The target is a hemerythrin HHE cation binding domain-containing protein from Nitrospirillum.

Target sequence: MNITPYIKQHQEALDLVQKLQEKVQEAPPSVQEIVTILIELSGKLNFHLSMEDKFVYPKAVNSTNPELQSTARKMQTEMMEIAGAFTKYVGDWNSNSIQNNFEKFMSETALIATALKKRIDFEEANFYPLVRDHL

Starting antibody Fv, with heavy (H:) and light (L:) chains each numbered sequentially: VH: EVQLVESGGGVVQPGRSLRLSCAASEFTFSEYTMHWVRQAPGKGLEWVALIFSDGKRKYYADSVKGRFTISRDNSKNTLYLQMNSLRAEDTAVYYCARRNNDEEIKIYGLDVWGQGTTVTVSS VL: EIVMTQSPAFMSATPGDKVNISCKASQDIENSLNWYQQKPGEAAIFIIQEASKLLPGISPRFSGSGYGTDFTLTINNIESEDAAYYFCLQQFTFLLTFGGGTKVEIK

Predicted complex (target, then binder):
Amino acid sequence: MNITPYIKQHQEALDLVQKLQEKVQEAPPSVQEIVTILIELSGKLNFHLSMEDKFVYPKAVNSTNPELQSTARKMQTEMMEIAGAFTKYVGDWNSNSIQNNFEKFMSETALIATALKKRIDFEEANFYPLVRDHL
Amino acid sequence: EVQLVESGGGVVQPGRSLRLSCAASEFTFSEYTMHWVRQAPGKGLEWVALIFSDGKRKYYADSVKGRFTISRDNSKNTLYLQMNSLRAEDTAVYYCARRNNDEEIKIYGLDVWGQGTTVTVSS
Amino acid sequence: EIVMTQSPAFMSATPGDKVNISCKASQDIENSLNWYQQKPGEAAIFIIQEASKLLPGISPRFSGSGYGTDFTLTINNIESEDAAYYFCLQQFTFLLTFGGGTKVEIK
């Protein structure tokens, strides 16, 4: 299977995460610019997950290759947890809540950014090569 | 009772320095963002600076950026404003204020103010 | 910078009157407007947040309204203890700005 589009989607999400982290560090930050980035990041991640759920995971979990099948089942469960955490994060943080609790927002943003980066790195190093080679 | 008491005001010549203090009592000072606000004679209030609870992140009004430094000592429950290169337009009553952000009681804003300390910059 | 224009600068009222104080923002600030009361020589008191939400312990004679750019503080059935300086504050941005204030006297 061609994994290039999925890697490109990862890079787009990582670029938005970096932009978000930079905007949060401005003195002072623009809450409106931060909200705009959060909306765009949410859209990019939801699209990426939808593409994986439709075209990657159904084939990977039903693969005759044992390593790919096992990895895909584990990855799918763990991705649902991260997607849930990200959905909660986006739901918690709007213009008012960011302004009212900015220190907490910065802390949670650092945690979610780290979790997303770690997940993307693992997918590209360990999962996508199996998808490429056996699907 | 939650209190903020400013001190360190006085009369100084242009170009000199002055340090204001704000003593906090009856609340956990280290959990709150703190602000300085000033009011020039016959004018409205002007926001000066803020400092977040850990003392690391700080924002300043353009009128004081580069000349004033906000700081805090959480072990002494004290907020500071170091004012360098003072100008006549810095003449004002200076207030410290606490920013509440308690999600449980849902109070968001400058909820506790001091009575102010007067700074006069004149030749 | 968000400029807050407050009016009137001064008013005189009789006990029992209904008083309105206006605060206008130079741009849309949604509901991010607070009202304060300050008596001479005293610390300011937080009375209304988010344009219309009364703080605990504040008399229900005070009310606030508005959204976007136009905001009003209303004091119903004004009493002699309400003589004070009133000012609005926007917190839509971290660079806070204040209205010029309104001095209310009671005859």

Every structure and effect on binding described here comes from computation, not experiment.

## Mutant 1

H:Y59 in CDR-H2 lies against target A27, P28 and P29. In CDR-H3, H:R99 grazes target Q99 and N100, and H:I105 makes no lasting contact. Is predicted binding worse or better with H:Y59W, H:R99Y and H:I105T?

Better, so this becomes the parent sequence. H:W59 covers the same loop, H:Y99 rests on target N100 and hydrogen-bonds to its backbone, and H:T105 stays uninvolved. The new tyrosine contacts plausibly outweigh L:F94 losing touch with target P28.

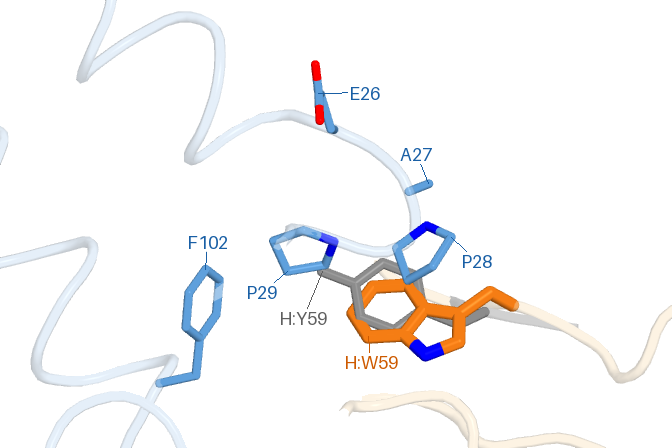
H:Y59W beside target A27, P28 and P29, with the old side chain gray, the new one orange and the target blue. Each close-up shows one of several predicted models, with close polar atoms joined by dashes; the text counts only contacts that most of the models share.

## Mutant 2

H:S53 hydrogen-bonds to target E103, L:N31 bonds to target N96, and L:F94 nestles among target P29, V31, Q99 and F102. With H:S53N, L:N31D and L:F94Y, would modelled binding suffer?

Yes, severely, and no reliable pose emerges. A hydroxyl may suit the largely nonpolar site around L:F94 poorly, or asparagine may crowd target E103.

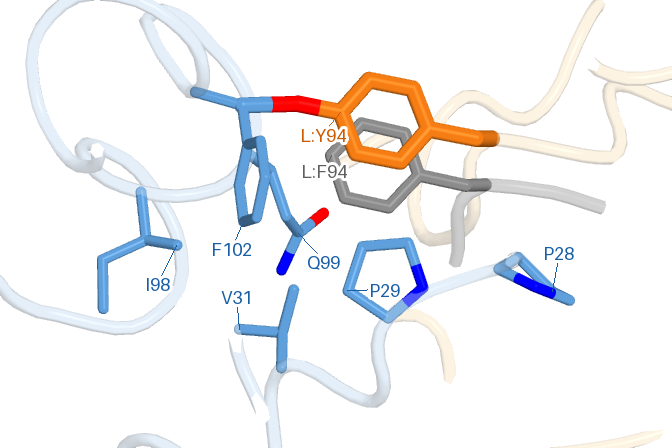
L:F94Y near target P29, V31, Q99 and F102.

## Mutant 3

H:F52 presses on target E103 and F102. H:R57 bonds to the target's V24 backbone and touches its Q25 and M106, while H:E103 forms a salt bridge with target K104. Do H:F52L, H:R57K and H:E103D gain or lose predicted affinity?

They gain it, giving a new parent sequence. H:L52 touches only target E103, H:K57 bonds to both backbone and side chain of target Q25, and H:D103 keeps the salt bridge while bonding to target N101. H:Y99 and H:N101 add hydrogen bonds, and H:D54 no longer sits near the like-charged target E103. The smaller side chains may allow a snugger polar fit.

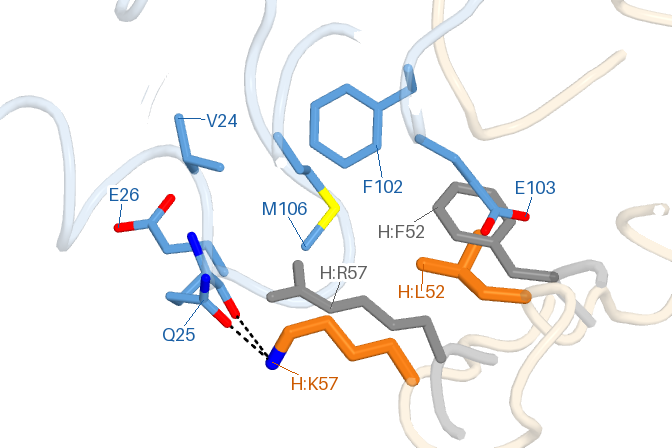
H:R57K and H:F52L near target Q25, F102, E103 and M106.

## Mutant 4

H:N101 bonds to target N101 through backbone and side chain, L:F92 bonds through its backbone to target Q99, and L:F94 fills the site by target V31. Is a mutant with H:N101T, L:F92L and L:F94W worth pursuing?

No, it is predicted to bind worse. H:T101 touches target N101 without hydrogen bonds, L:L92 only brushes target Q99, and L:W94 misses target V31. Lost bonds and an oversized ring could both contribute.

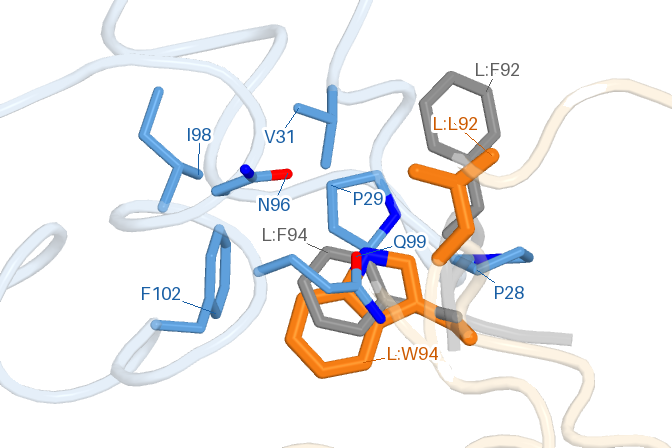
L:F94W and L:F92L near target P29, V31, Q99 and F102.

## Mutant 5

L:Q27 and L:E30 skim target Q32 and S95 respectively, and L:E50 hydrogen-bonds to target N100. Where do L:Q27Y, L:E30L and L:E50H land relative to the parent sequence?

Below it in predicted binding. L:Y27 finds no steady partner, L:L30 skims target S95 and N96, and L:H50 keeps the bond. H:D103 loses its bond to target N101, suggesting an indirect cost.

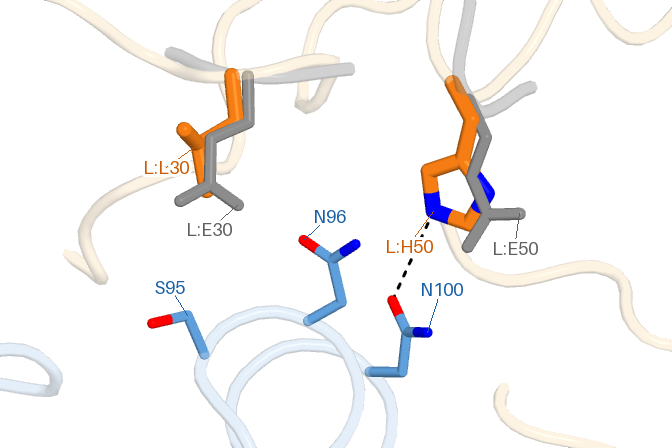
L:E50H and L:E30L near target S95, N96 and N100.

## Mutant 6

H:W59 spans target A27 to P29, H:N101 bonds to target N101, and L:E50 to target N100. Do H:W59A, H:N101R and L:E50I improve computed binding?

No, they make it far worse. H:A59 reaches only target P28, and L:I50 loses contact. H:R101 keeps one bond to target N101 and gains a salt bridge with target E103, apparently too little to replace the lost ring packing and hydrogen bonds.

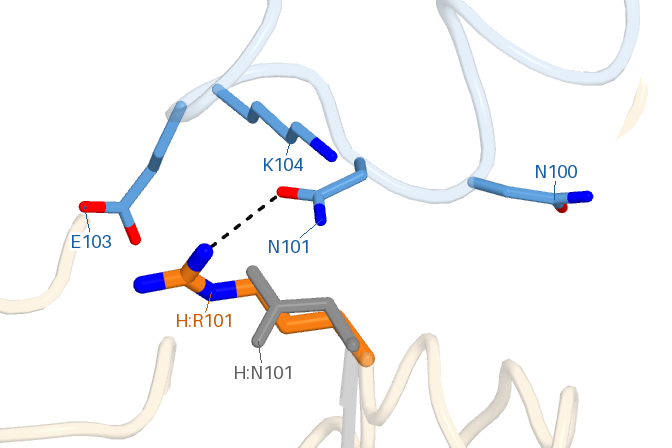
H:N101R near target N101 and E103.

## Mutant 7

H:K57 bonds to target Q25, H:Y99 to the target backbone at Q99 and N100, and H:D103 to target N101 and K104. Is predicted binding worse or better with H:K57I, H:Y99H and H:D103E?

Much worse, with no dependable pose. Earlier parent sequences tolerate H:E103, so suspicion falls on the other swaps: isoleucine has no polar tip, and histidine lacks tyrosine's reach.

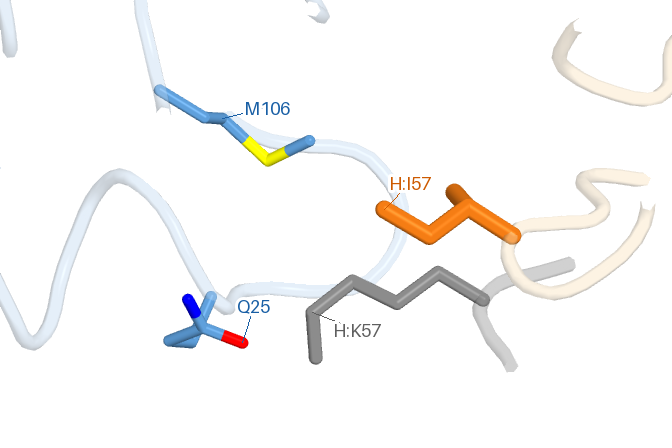
H:K57I near target Q25 and M106.

## Mutant 8

H:L52 and H:S53 both meet target E103, and H:N101 bonds to target N101. Would H:L52K, H:S53R and H:N101G hurt modelled binding?

Yes, badly, and the complex cannot be placed with confidence. Positive charges beside a glutamate look attractive, but these long side chains may not fit, and glycine removes a hydrogen-bonding amide.

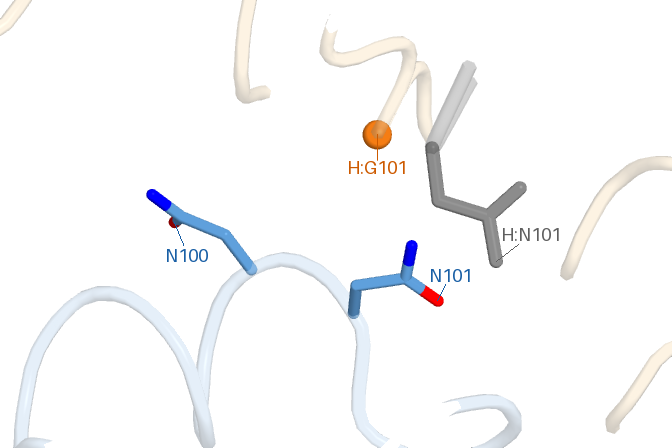
H:N101G near target N100 and N101.

## Mutant 9

H:L52 leans on target E103, the L:F92 backbone bonds to target Q99, and L:L95 touches target P28. Do H:L52K, L:F92S and L:L95F gain or lose predicted affinity?

They lose a great deal, leaving no credible pose. H:L52K recurs from mutant 8, which makes it a suspect, although the two swaps could also distort CDR-L3.

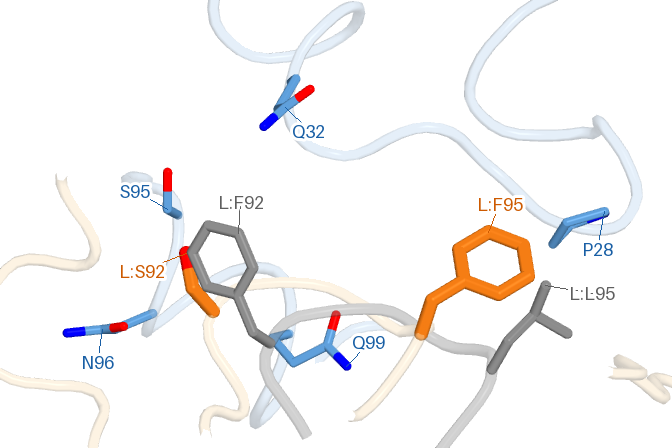
L:F92S and L:L95F near target P28, Q32 and Q99.

## Mutant 10

H:Y108 rests on target N100, L:E30 grazes target S95, and L:E50 bonds to target N100. Is a mutant with H:Y108L, L:E30V and L:E50Q worth pursuing?

No, its predicted binding is far worse. H:L108 still touches target N100, but L:V30 and L:Q50 lack steady contacts. Although H:N101 gains a bond, H:K57 and H:Y99 each lose one, and H:D54 again nears target E103. Changes around target N100 may shift the whole interface.

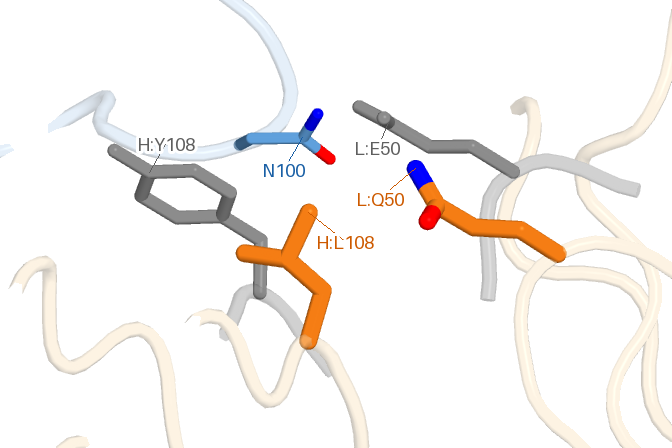
H:Y108L and L:E50Q near target N100.

## Mutant 11

H:Y99 and H:Y108 both lie against target N100, and L:F94 sits between target P29 and F102. Where do H:Y99K, H:Y108R and L:F94L land relative to the parent sequence?

Far below it in the prediction, without a trustworthy pose. Three rings disappear, and flexible replacements probably cannot supply their broad packing surfaces.

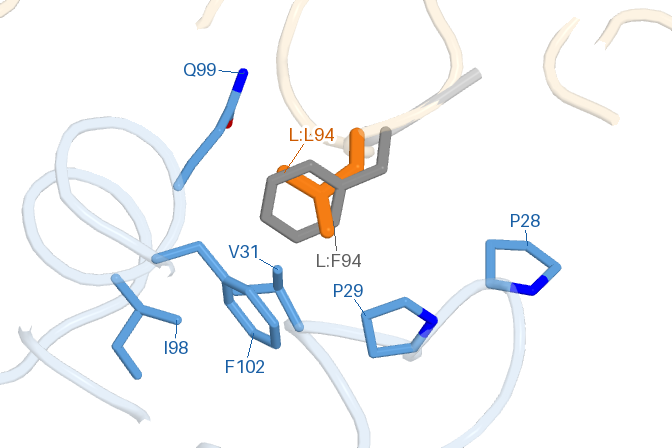
L:F94L near target P29, V31, Q99 and F102.

## Mutant 12

H:N101 bonds to target N101, H:Y108 touches target N100, and the L:F92 backbone bonds to target Q99. Do H:N101F, H:Y108F and L:F92I improve computed binding?

No, it falls sharply. H:F101 contacts target N101 and E103, H:F108 target N100 and N101, and L:I92 target Q99, all without hydrogen bonds. H:Y99 also loses a bond, and H:K57 leaves target M106. Nonpolar contact seems a poor substitute along this amide-rich stretch.

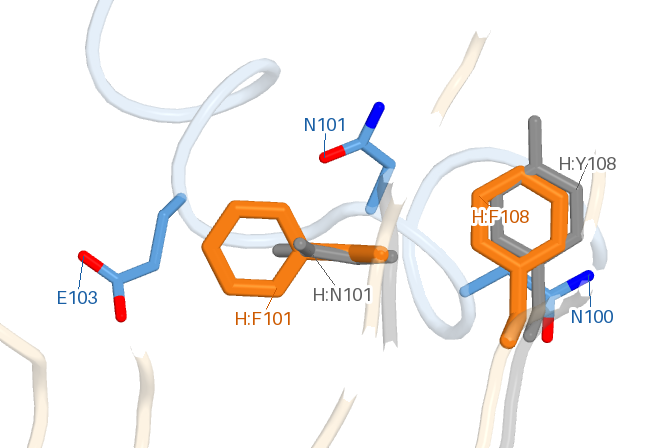
H:N101F and H:Y108F near target N100, N101 and E103.

## Mutant 13

H:Y99 bonds to the target backbone at Q99 and N100, L:Q91 brushes both residues, and L:E50 bonds to target N100. Is predicted binding worse or better with H:Y99N, L:E50H and L:Q91L?

Worse. H:N99 appears too short to reach the target, and L:L91 only grazes target Q99. As in mutant 5, L:H50 keeps its bond while H:D103 loses its bond to target N101, hinting at a link.

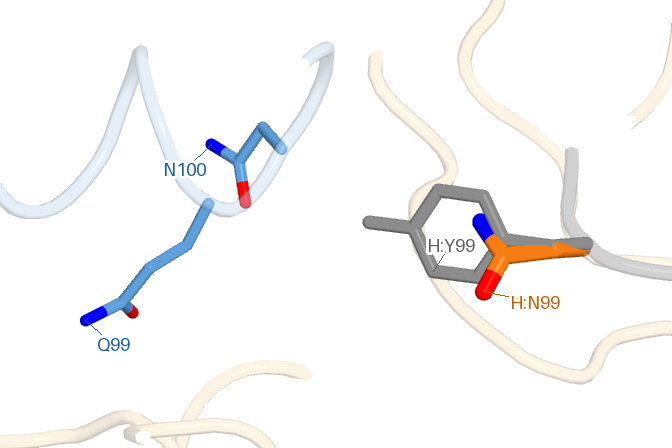
H:Y99N near target Q99 and N100.

## Mutant 14

H:L52 touches target E103, H:Y108 touches target N100, and the L:F92 backbone bonds to target Q99. Would modelled binding suffer with H:L52I, H:Y108K and L:F92D?

Yes, heavily, and no convincing pose remains. Replacing two rings with charges may disrupt loop packing, but no contacts are available to confirm this.

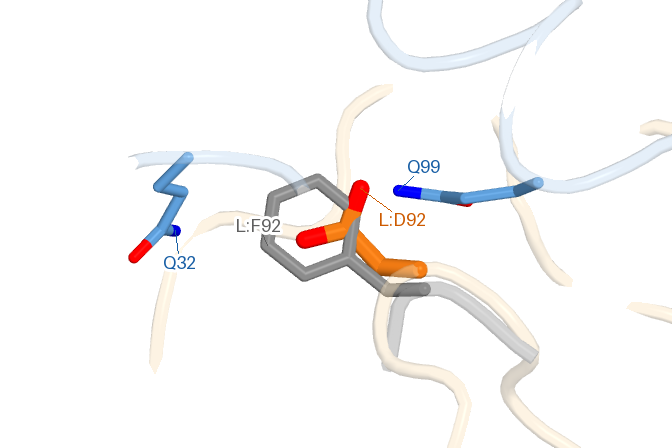
L:F92D, laid onto the parent sequence's pose, near target Q32 and Q99.

## Mutant 15

L:N31 bonds to target N96, L:S32 skims target N96 and Q99, and L:Q91 skims target Q99 and N100. Do L:N31D, L:S32Y and L:Q91H gain or lose predicted affinity?

They lose it. L:Y32 lies on target N96 and Q99 and bonds to the former's backbone, the L:H91 backbone bonds to target Q99, and H:L52 reaches target M106. However, L:D31 loses contact and H:Y99 loses its bond to target Q99. With gains and losses mixed, the contacts do not clearly explain the drop.

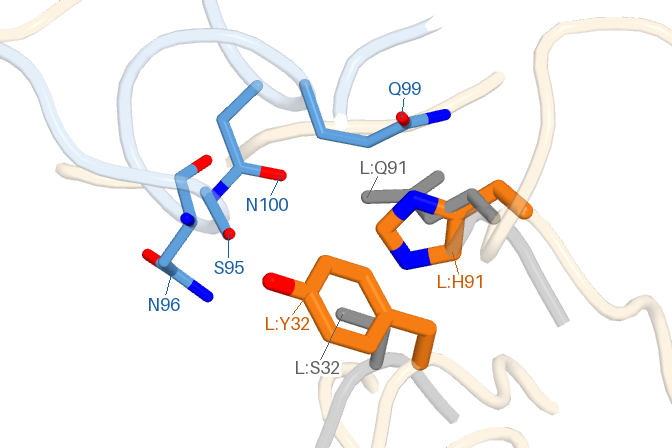
L:S32Y and L:Q91H near target N96, Q99 and N100.

## What the target wants

The best design is mutant 3, carrying H:F52L, H:R57K, H:Y59W, H:R99Y, H:E103D and H:I105T. It is predicted to bind far better than the start, with a moderately confident interface.

Final sequence: VH: EVQLVESGGGVVQPGRSLRLSCAASEFTFSEYTMHWVRQAPGKGLEWVALILSDGKKKWYADSVKGRFTISRDNSKNTLYLQMNSLRAEDTAVYYCARYNNDDETKIYGLDVWGQGTTVTVSS VL: EIVMTQSPAFMSATPGDKVNISCKASQDIENSLNWYQQKPGEAAIFIIQEASKLLPGISPRFSGSGYGTDFTLTINNIESEDAAYYFCLQQFTFLLTFGGGTKVEIK

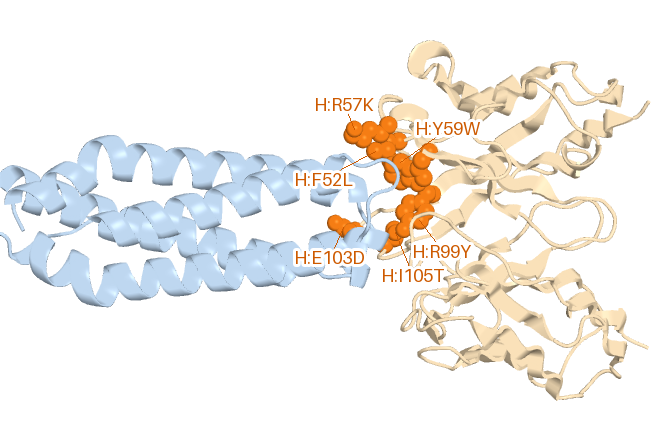
The final complex, with the target pale blue, the binder pale orange and the changed side chains as orange spheres.

No swap is tested alone, so each preference is an inference. Around the target's A27 to P29 loop and nearby V31 and F102, the predictions favor nonpolar packing from H:W59, L:F94 and L:L95.

Along target N96 to K104, they favor well-placed hydrogen bonds: the long tyrosine H:Y99, the amides H:N101 and L:N31, the acids H:D103 and L:E50, and the backbone of L:F92, with the H:Y108 ring against target N100. Target E103 suits the small hydroxyl-bearing H:T33 and H:S53 beside H:L52, and target Q25 suits the long, polar-tipped H:K57.

The predictions argue against replacing the interface's aromatic rings, trading its hydrogen bonds for nonpolar contact, or placing long positive side chains beside target E103 for their charge alone.